# Side-chain edits to a minibinder against a putative dipicolinic acid synthetase

The target is the A subunit of a putative dipicolinic acid synthetase from Bacillota, or possibly one domain of it. The binder is a minibinder of 86 residues.

Target sequence: MEWNSFGVIGGDQRQIALAESMAADGYTVYAYGFDKAAELKGVRPAELRDLALVCDTIVLPLPVTRDGQHLNTPLGSELIPLDEEFAQLMRNRRVFGGMMDRLYQTSELWQEIDTRDYFAREELAVRNAALTAEGSIEIAMKEYPGAIGKSRCLVAGFGRIGKALAHMLRGLGARVSVSARRPEDFAWIEVYGYEPVHTGSICQKEQYDIIFNTIPARVFTRRVLSAIPTDTILIDLASAPGGVDTEAAEKLGIHVIPALSLPGKAAPKAAGEVIKGTIYNMMEE

Starting binder sequence: MDEDKVREIMESAPGAELLEDTDVIEYGDLLVSVVSADGDDSGALVALYADDKDPDERALSLARSRIEALRENGINVSDVSEKYYR

A model of the two together, with the target as the first chain:
Amino acid sequence: MEWNSFGVIGGDQRQIALAESMAADGYTVYAYGFDKAAELKGVRPAELRDLALVCDTIVLPLPVTRDGQHLNTPLGSELIPLDEEFAQLMRNRRVFGGMMDRLYQTSELWQEIDTRDYFAREELAVRNAALTAEGSIEIAMKEYPGAIGKSRCLVAGFGRIGKALAHMLRGLGARVSVSARRPEDFAWIEVYGYEPVHTGSICQKEQYDIIFNTIPARVFTRRVLSAIPTDTILIDLASAPGGVDTEAAEKLGIHVIPALSLPGKAAPKAAGEVIKGTIYNMMEE
Amino acid sequence: MDEDKVREIMESAPGAELLEDTDVIEYGDLLVSVVSADGDDSGALVALYADDKDPDERALSLARSRIEALRENGINVSDVSEKYYR
């Protein structure tokens, strides 16, 4: 086993960025499952079995699997089954992956393997939320014909994404309203200089130029949408089922833009750096 | 999906409150919504969401009870999505 070696197996452009960044830090990095991609700078391609023998630290993608049966390898030609043979290769390795629960169901051996789920880390969630917020602003700049500065922006929800997004929009000079439900959230919204709005009464009093939804519940119903001007842009950042009744929006002529998977789409290099930094933190603990 | 029946069932939970103007029902800090996936014969997707903490176990119990009530009343609940601390 090489001292300070990493094996990166599968993933998308984020994992390419992660692998290249680790190599630039001076680690020896092997990769498998990227034969559809251009050559990874400073990274050594290897067959899966050779990689598993050489590397003491293995990095799996985010999510590790989409179907519970195969590794997530969108940039690889070959399917990698998540079976007993795969788990055997990982024995005596330190394994990092994102959203590992379904992997653990593929073999009892995972109970004996040193595994860490980097998607469980709060610093990853916060930093990804900032990249999501940034990507949603990029969409807004492309779709909104006016300037973000002095525009009326609604951020629906005051979670990680909502907090980062409101902060960035205000930095651009937008007139920011934030929706929430709890009195303590209203207090913080006011302290930060935003206008608080109750989530149950969005768009009843004020109209907006741009609306960003972060709430993964159907807040934007036909009734709510009917109060929205047709020149308002509604960007839905929420994962399935989303926050917007898209059939109603279409019939009302409301411009709805779904905006999923933004860290990987808008800033794959930065998203790779977030994962790398999280893994480094976990290794130091 | 019979939206009136779904709303009646979901609102029947003790302390349930509809967020006015939305299809979202509050069970304490837990937000619950039920949406149609596709067409007339599609399943229902139940979304459970909590803002910034682990869900209250009482609220989760109410949600599970109401999901079961949906099934007992012929609603095909094909998926339950749980998103907490967003």

The site is built mostly from loops. These include the target's Gly157 to Gly159, Arg181 and Arg182, Thr199 and Gly200, Ile215 to Val219, and Ser239 to Pro241, with Arg160 and Arg223 contributed by helices.

All structures and effects described here are predictions from a structural model, plausible but untested by experiment. Each candidate is made from, and compared with, the best design so far, called the parent. Edits always refer to binder positions.

## 1. Y49S

The first candidate, Y49S, leaves predicted binding essentially unchanged. The binder's Tyr49, in the third strand, rests against the target's Pro216. Serine keeps that contact and adds a hydrogen bond to the proline's backbone, which may make up for the lost aromatic surface. The starting design remains the parent.

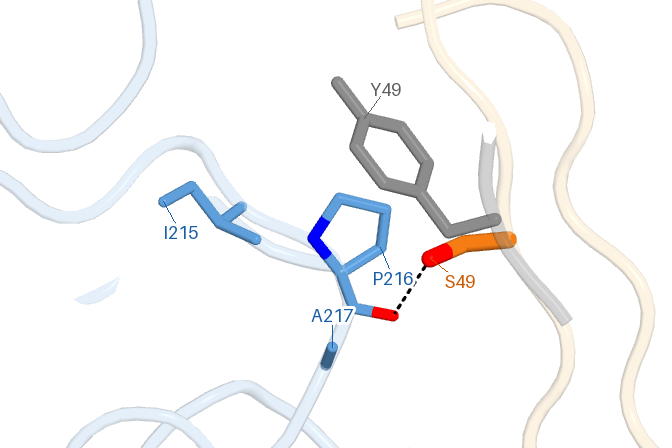
Y49S beside the target's Ile215, Pro216 and Ala217, with the old side chain in gray, the new one in orange and target residues in blue. These views use one predicted model apiece and draw its polar contacts as dashes; the description keeps to bonds found in a majority of the models.

## 2. S33W

S33W is predicted to weaken binding. The binder's Ser33, in the second strand, only grazes the target's Ala217 and Arg218. The tryptophan cannot be placed reliably, so its contacts offer no explanation, although a lack of room for the large ring is plausible. The edit is dropped.

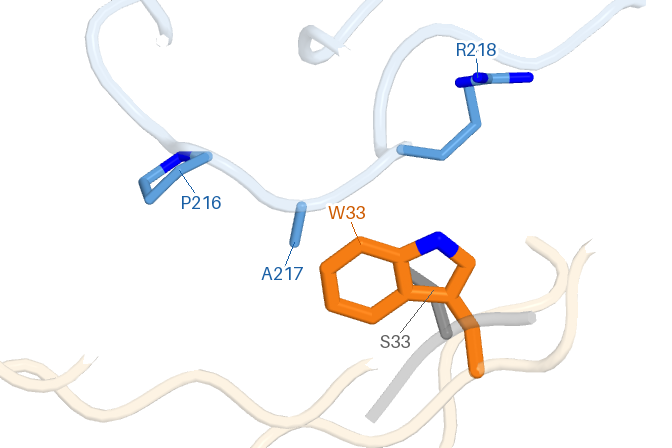
S33W with the target's Pro216, Ala217 and Arg218.

## 3. A47I

With A47I, the candidate ranks about level with the parent. Isoleucine meets the target's Pro241, as alanine does from this third-strand position, but finds no new partner. Meanwhile the binder's Val35 loses touch with the target's Arg218 and Pro241, so any benefit of the added bulk may be cancelled nearby. The parent is retained.

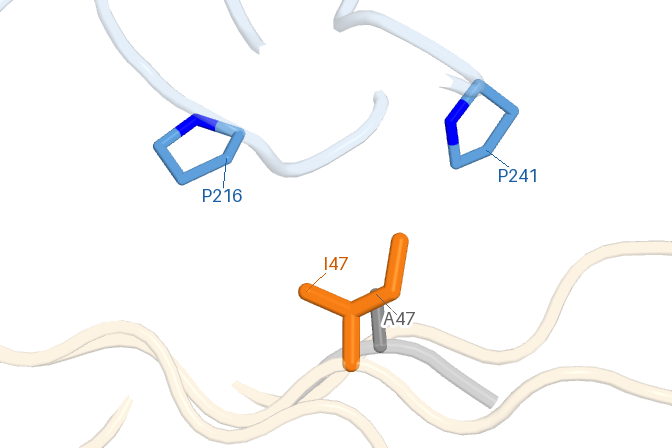
A47I with the target's Pro216 and Pro241.

## 4. V24A + D52Y

The combination V24A + D52Y ranks higher. In the binder's first strand, Val24 lies against the target's Ala217, Arg218 and Val219, whereas alanine just brushes Arg218. At loop position 52, a salt bridge to the target's Arg182 gives way to a tyrosine lying against the same arginine.

Elsewhere, the binder's Leu31 and Ser33 gain contact with the target's Ala217 and its Leu19 with Thr199, while its Lys83 loses a hydrogen bond to Ser239. The smaller residue at 24 may let the sheet settle closer, but this candidate cannot divide the credit between the edits. Both are carried forward.

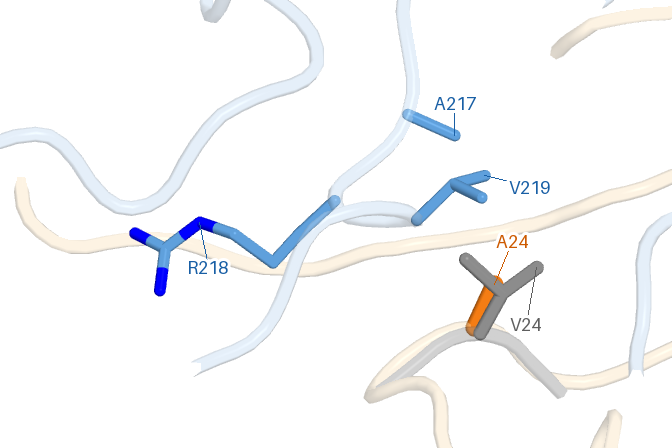
V24A with the target's Ala217, Arg218 and Val219.

## 5. K83L

Predicted binding is improved by K83L. The binder's Lys83, in the fourth strand, touches the target's Pro216 but in this parent no longer hydrogen bonds to Ser239. Leucine keeps the proline contact. Since the partner is the same, the gain probably reflects chemistry: a hydrocarbon side chain suits a proline ring and has no charge to be stripped of water. This candidate becomes the parent.

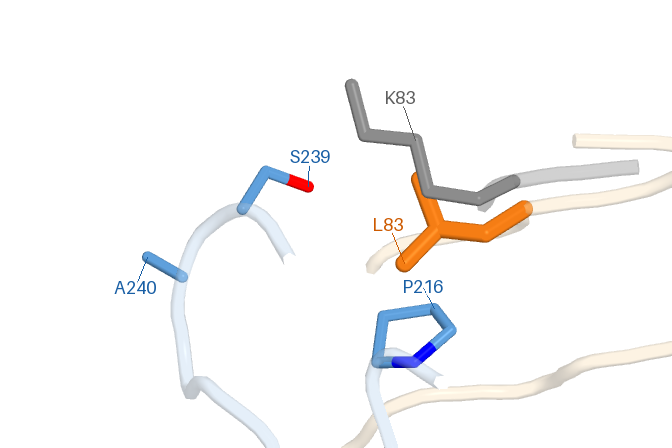
K83L with the target's Pro216, Ser239 and Ala240.

## 6. A47V

A47V is predicted to strengthen binding. Where the binder's Ala47 reaches only the target's Pro241, valine touches both Pro216 and Pro241. Isoleucine, tried in an earlier parent, neither bridged the prolines nor raised the ranking, which suggests that fit matters here as well as hydrophobicity. Val47 is kept.

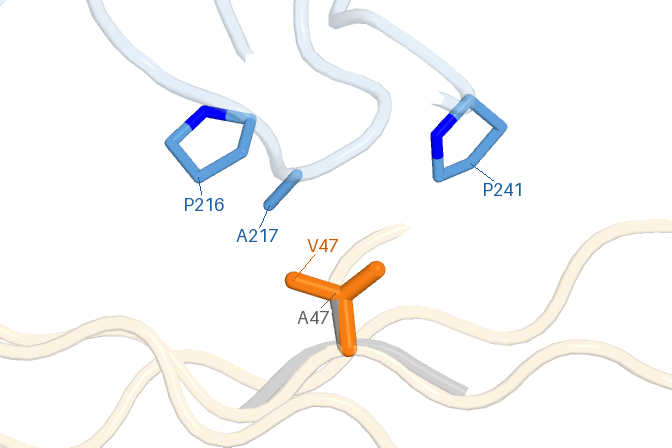
A47V with the target's Pro216, Ala217 and Pro241.

## 7. S81V

For S81V, the predicted effect is negative. Neither serine nor valine at this fourth-strand position makes lasting contact with the target. The binder's Asp51 does lose its packing and hydrogen bond with the target's Phe158, but the contacts do not explain how the edit would cause this. Ser81 stays.

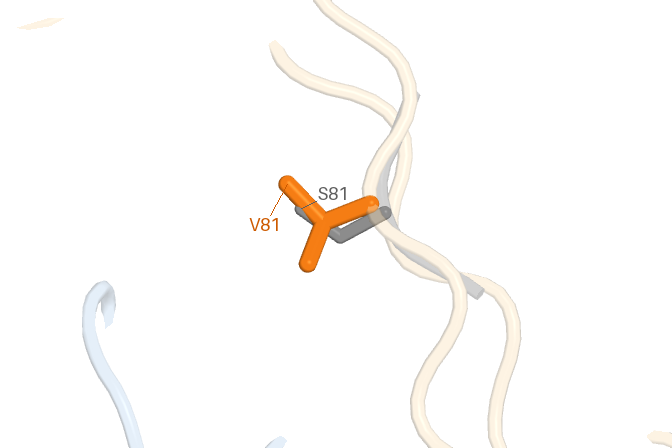
S81V, with no target residue close enough to be drawn.

## 8. V47E

The V47E candidate ranks far lower than the parent. Glutamate still touches the target's Pro241 but gives up the Pro216 contact that valine makes. Alanine and isoleucine also lack that contact, so the size of the drop probably owes much to the charge: a carboxylate is poorly accommodated against nonpolar rings. The edit is discarded.

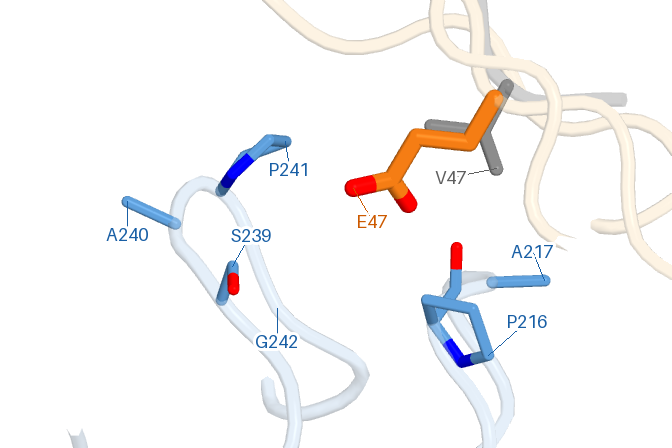
V47E with the target's Pro216, Ala217 and Ser239 to Gly242.

## 9. L19Y

L19Y sharply reduces predicted binding. From its loop, the binder's Leu19 nestles against the target's Arg181, Thr199 and Gly200. Tyrosine keeps Gly200 and reaches His198 but leaves the other two, and the binder's Asp29 and Asp51 lose contacts with the target's Arg182 and Gly159, respectively. The long, flat ring seems unable to occupy the space that leucine fills. The parent stands.

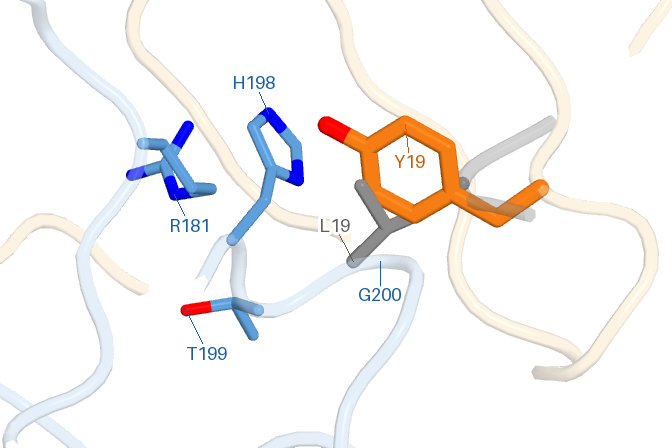
L19Y with the target's Arg181, His198, Thr199 and Gly200.

## 10. T22N

T22N ranks lower. The binder's loop residue Thr22 sits against the target's Val219, and asparagine preserves this contact while adding a hydrogen bond to the backbone of Thr199. However, the binder's Leu19 loses the target's Thr199 and its Asp23 loses Thr221. The new bond apparently does not repay the disturbed packing around it, and threonine is retained.

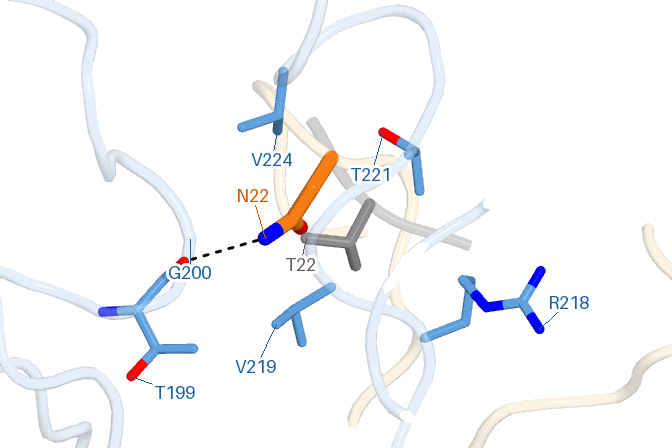
T22N with the target's Thr199, Gly200, Val219 and Thr221.

## 11. Y52D

The reversion Y52D is predicted to weaken binding. Aspartate restores the salt bridge to the target's Arg182 in place of the tyrosine's packing. The binder's Asp51 gains a salt bridge to the target's Arg181 but loses its hydrogen bond to Phe158.

This candidate isolates one half of the earlier double edit and shows that tyrosine is favored in the present parent, without establishing what V24A contributes. An aromatic ring against arginine may be worth more than an ion pair competing with water. Tyr52 stays.

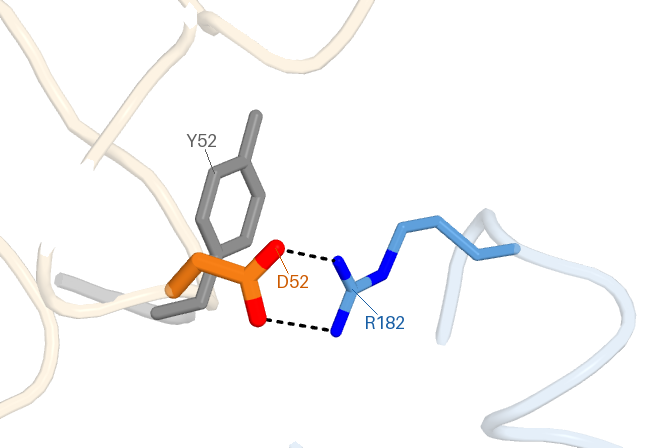
Y52D with the target's Arg182.

## 12. E20R

Predicted binding is about the same with E20R. The binder's Glu20, in a loop, skims the target's Gly200 and Ser201, and arginine skims only Gly200. Such slight contact probably explains why reversing the charge matters little. The binder's Asp51 loses hydrogen bonds to the backbone of the target's Phe158 and Gly159 at no evident cost. The edit is not adopted.

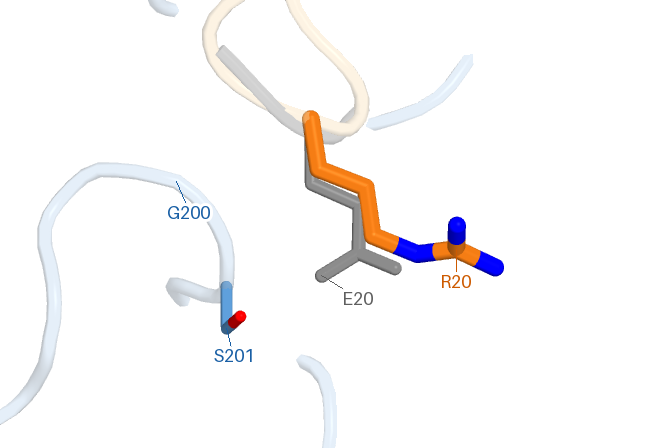
E20R with the target's Gly200 and Ser201.

## 13. L19V

L19V has a strongly negative predicted effect. The shorter valine loses leucine's contact with the target's Arg181 and scarcely reaches Thr199 and Gly200. Both a larger and a smaller replacement thus forfeit Arg181 and rank far lower, suggesting that the binder needs leucine's particular length and shape here. Leu19 is retained.

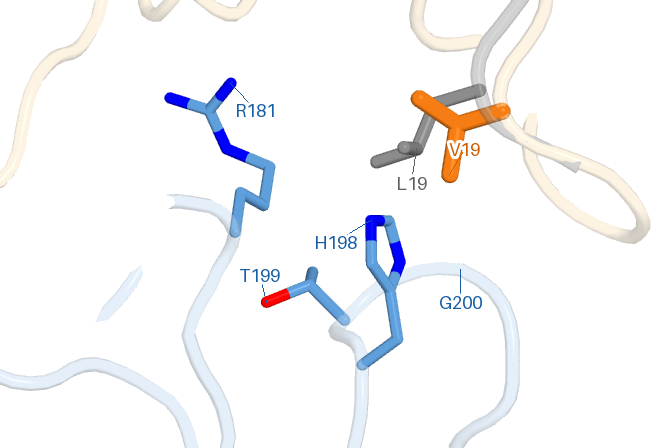
L19V with the target's Arg181, His198, Thr199 and Gly200.

## 14. R86E

With R86E, predicted binding is improved. The binder's C-terminal Arg86 hydrogen bonds backbone to backbone with the target's Arg160 and Ile161, and also bonds to Ser239. Glutamate keeps the bonds to Ile161 and Ser239, and the binder's Leu83 gains contact with Ser239. No new salt bridge appears, but an acidic residue plausibly suits the neighborhood of Arg160 better than another positive charge. This candidate becomes the parent.

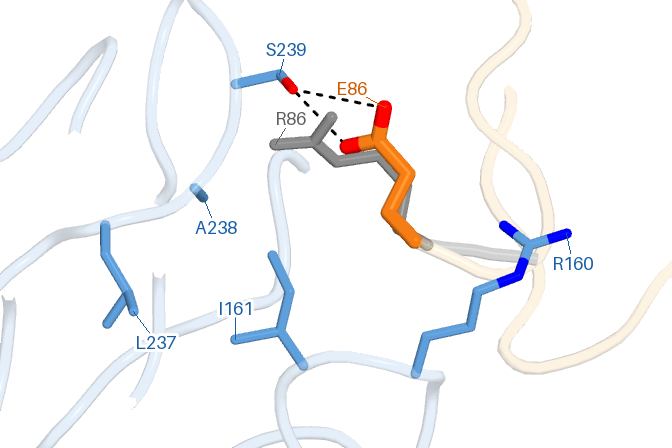
R86E with the target's Arg160, Ile161 and Ser239.

## 15. V35W

V35W produces no clear change in ranking. In the second strand, the binder's Val35 touches the target's Arg218 and Pro241, and tryptophan extends this to Gly242 and Gly243. The binder also gains a salt bridge from its Glu3 to the target's Arg218 and contacts with Gly200, while its Asp51 lets go of Phe158. The ring evidently fits, but the larger footprint brings no net predicted gain, and Val35 stays.

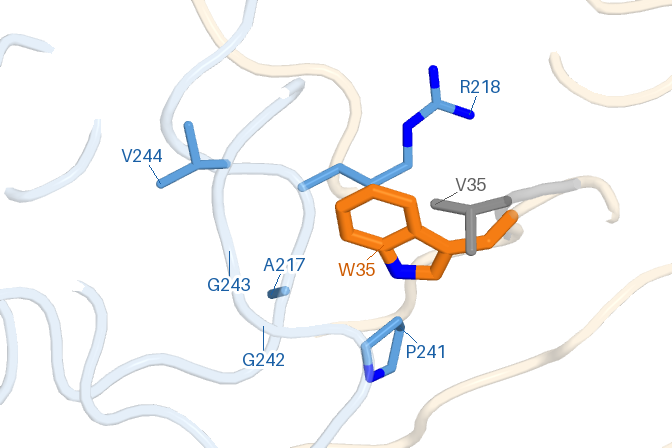
V35W with the target's Arg218 and Pro241 to Val244.

## 16. A24Y

A24Y is predicted to weaken binding greatly. The binder's Ala24 lightly touches the target's Ala217 and Arg218, whereas tyrosine lies against Val219. At the same time, the binder's Leu19 loses its hold on the target's Arg181, Thr199 and Gly200. The bulky ring probably displaces that leucine, in keeping with the heavy cost of editing it directly. The edit is rejected.

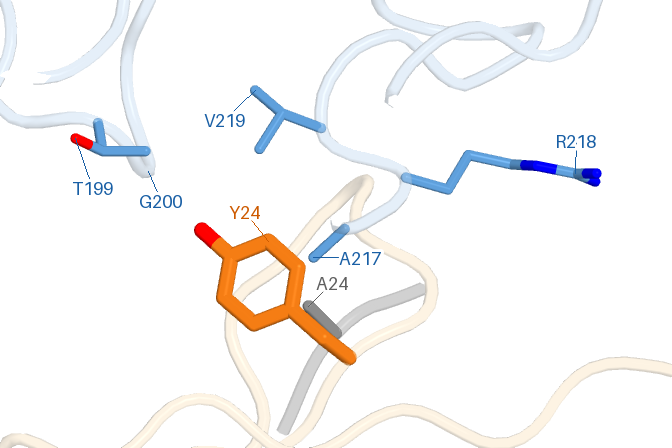
A24Y with the target's Thr199, Gly200 and Ala217 to Val219.

## The resulting design and what the target favors

The best design is candidate 14, carrying V24A + A47V + D52Y + K83L + R86E. It ranks far higher than the starting design, and its interface is predicted with confidence.

Final binder sequence: MDEDKVREIMESAPGAELLEDTDAIEYGDLLVSVVSADGDDSGALVVLYADYKDPDERALSLARSRIEALRENGINVSDVSELYYE

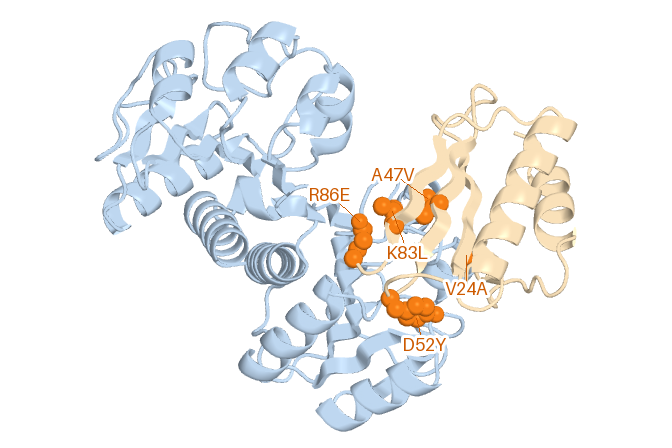
The final complex, with the target in pale blue, the binder in pale orange and side chains that differ from the start as orange spheres.

The predictions favor closely fitted nonpolar side chains at two patches. One is the target's Arg181, Thr199 and Gly200, which prefers leucine at binder position 19, with a small residue at 24 that appears to leave it room. The other is the target's Pro216 and Pro241, met by valine at binder position 47 and, at Pro216, leucine at 83. Beyond these, tyrosine is favored over aspartate at 52, against the target's Arg182, and glutamate over arginine at 86, near its Arg160.

Modelled salt bridges join the binder's Asp21, Asp23 and Glu26 to the target's Arg223, Arg218 and Arg181, respectively, though no candidate tests them. Binder positions 20, 35 and 49 tolerate the replacements tried.

The predictions argue most strongly against tyrosine or valine at binder position 19, tyrosine at 24 and a negative charge at 47. They also disfavor tryptophan at 33, asparagine at 22 and valine at 81. On this surface, an extra hydrogen bond or salt bridge is not expected to help if it comes at the expense of well-fitted packing.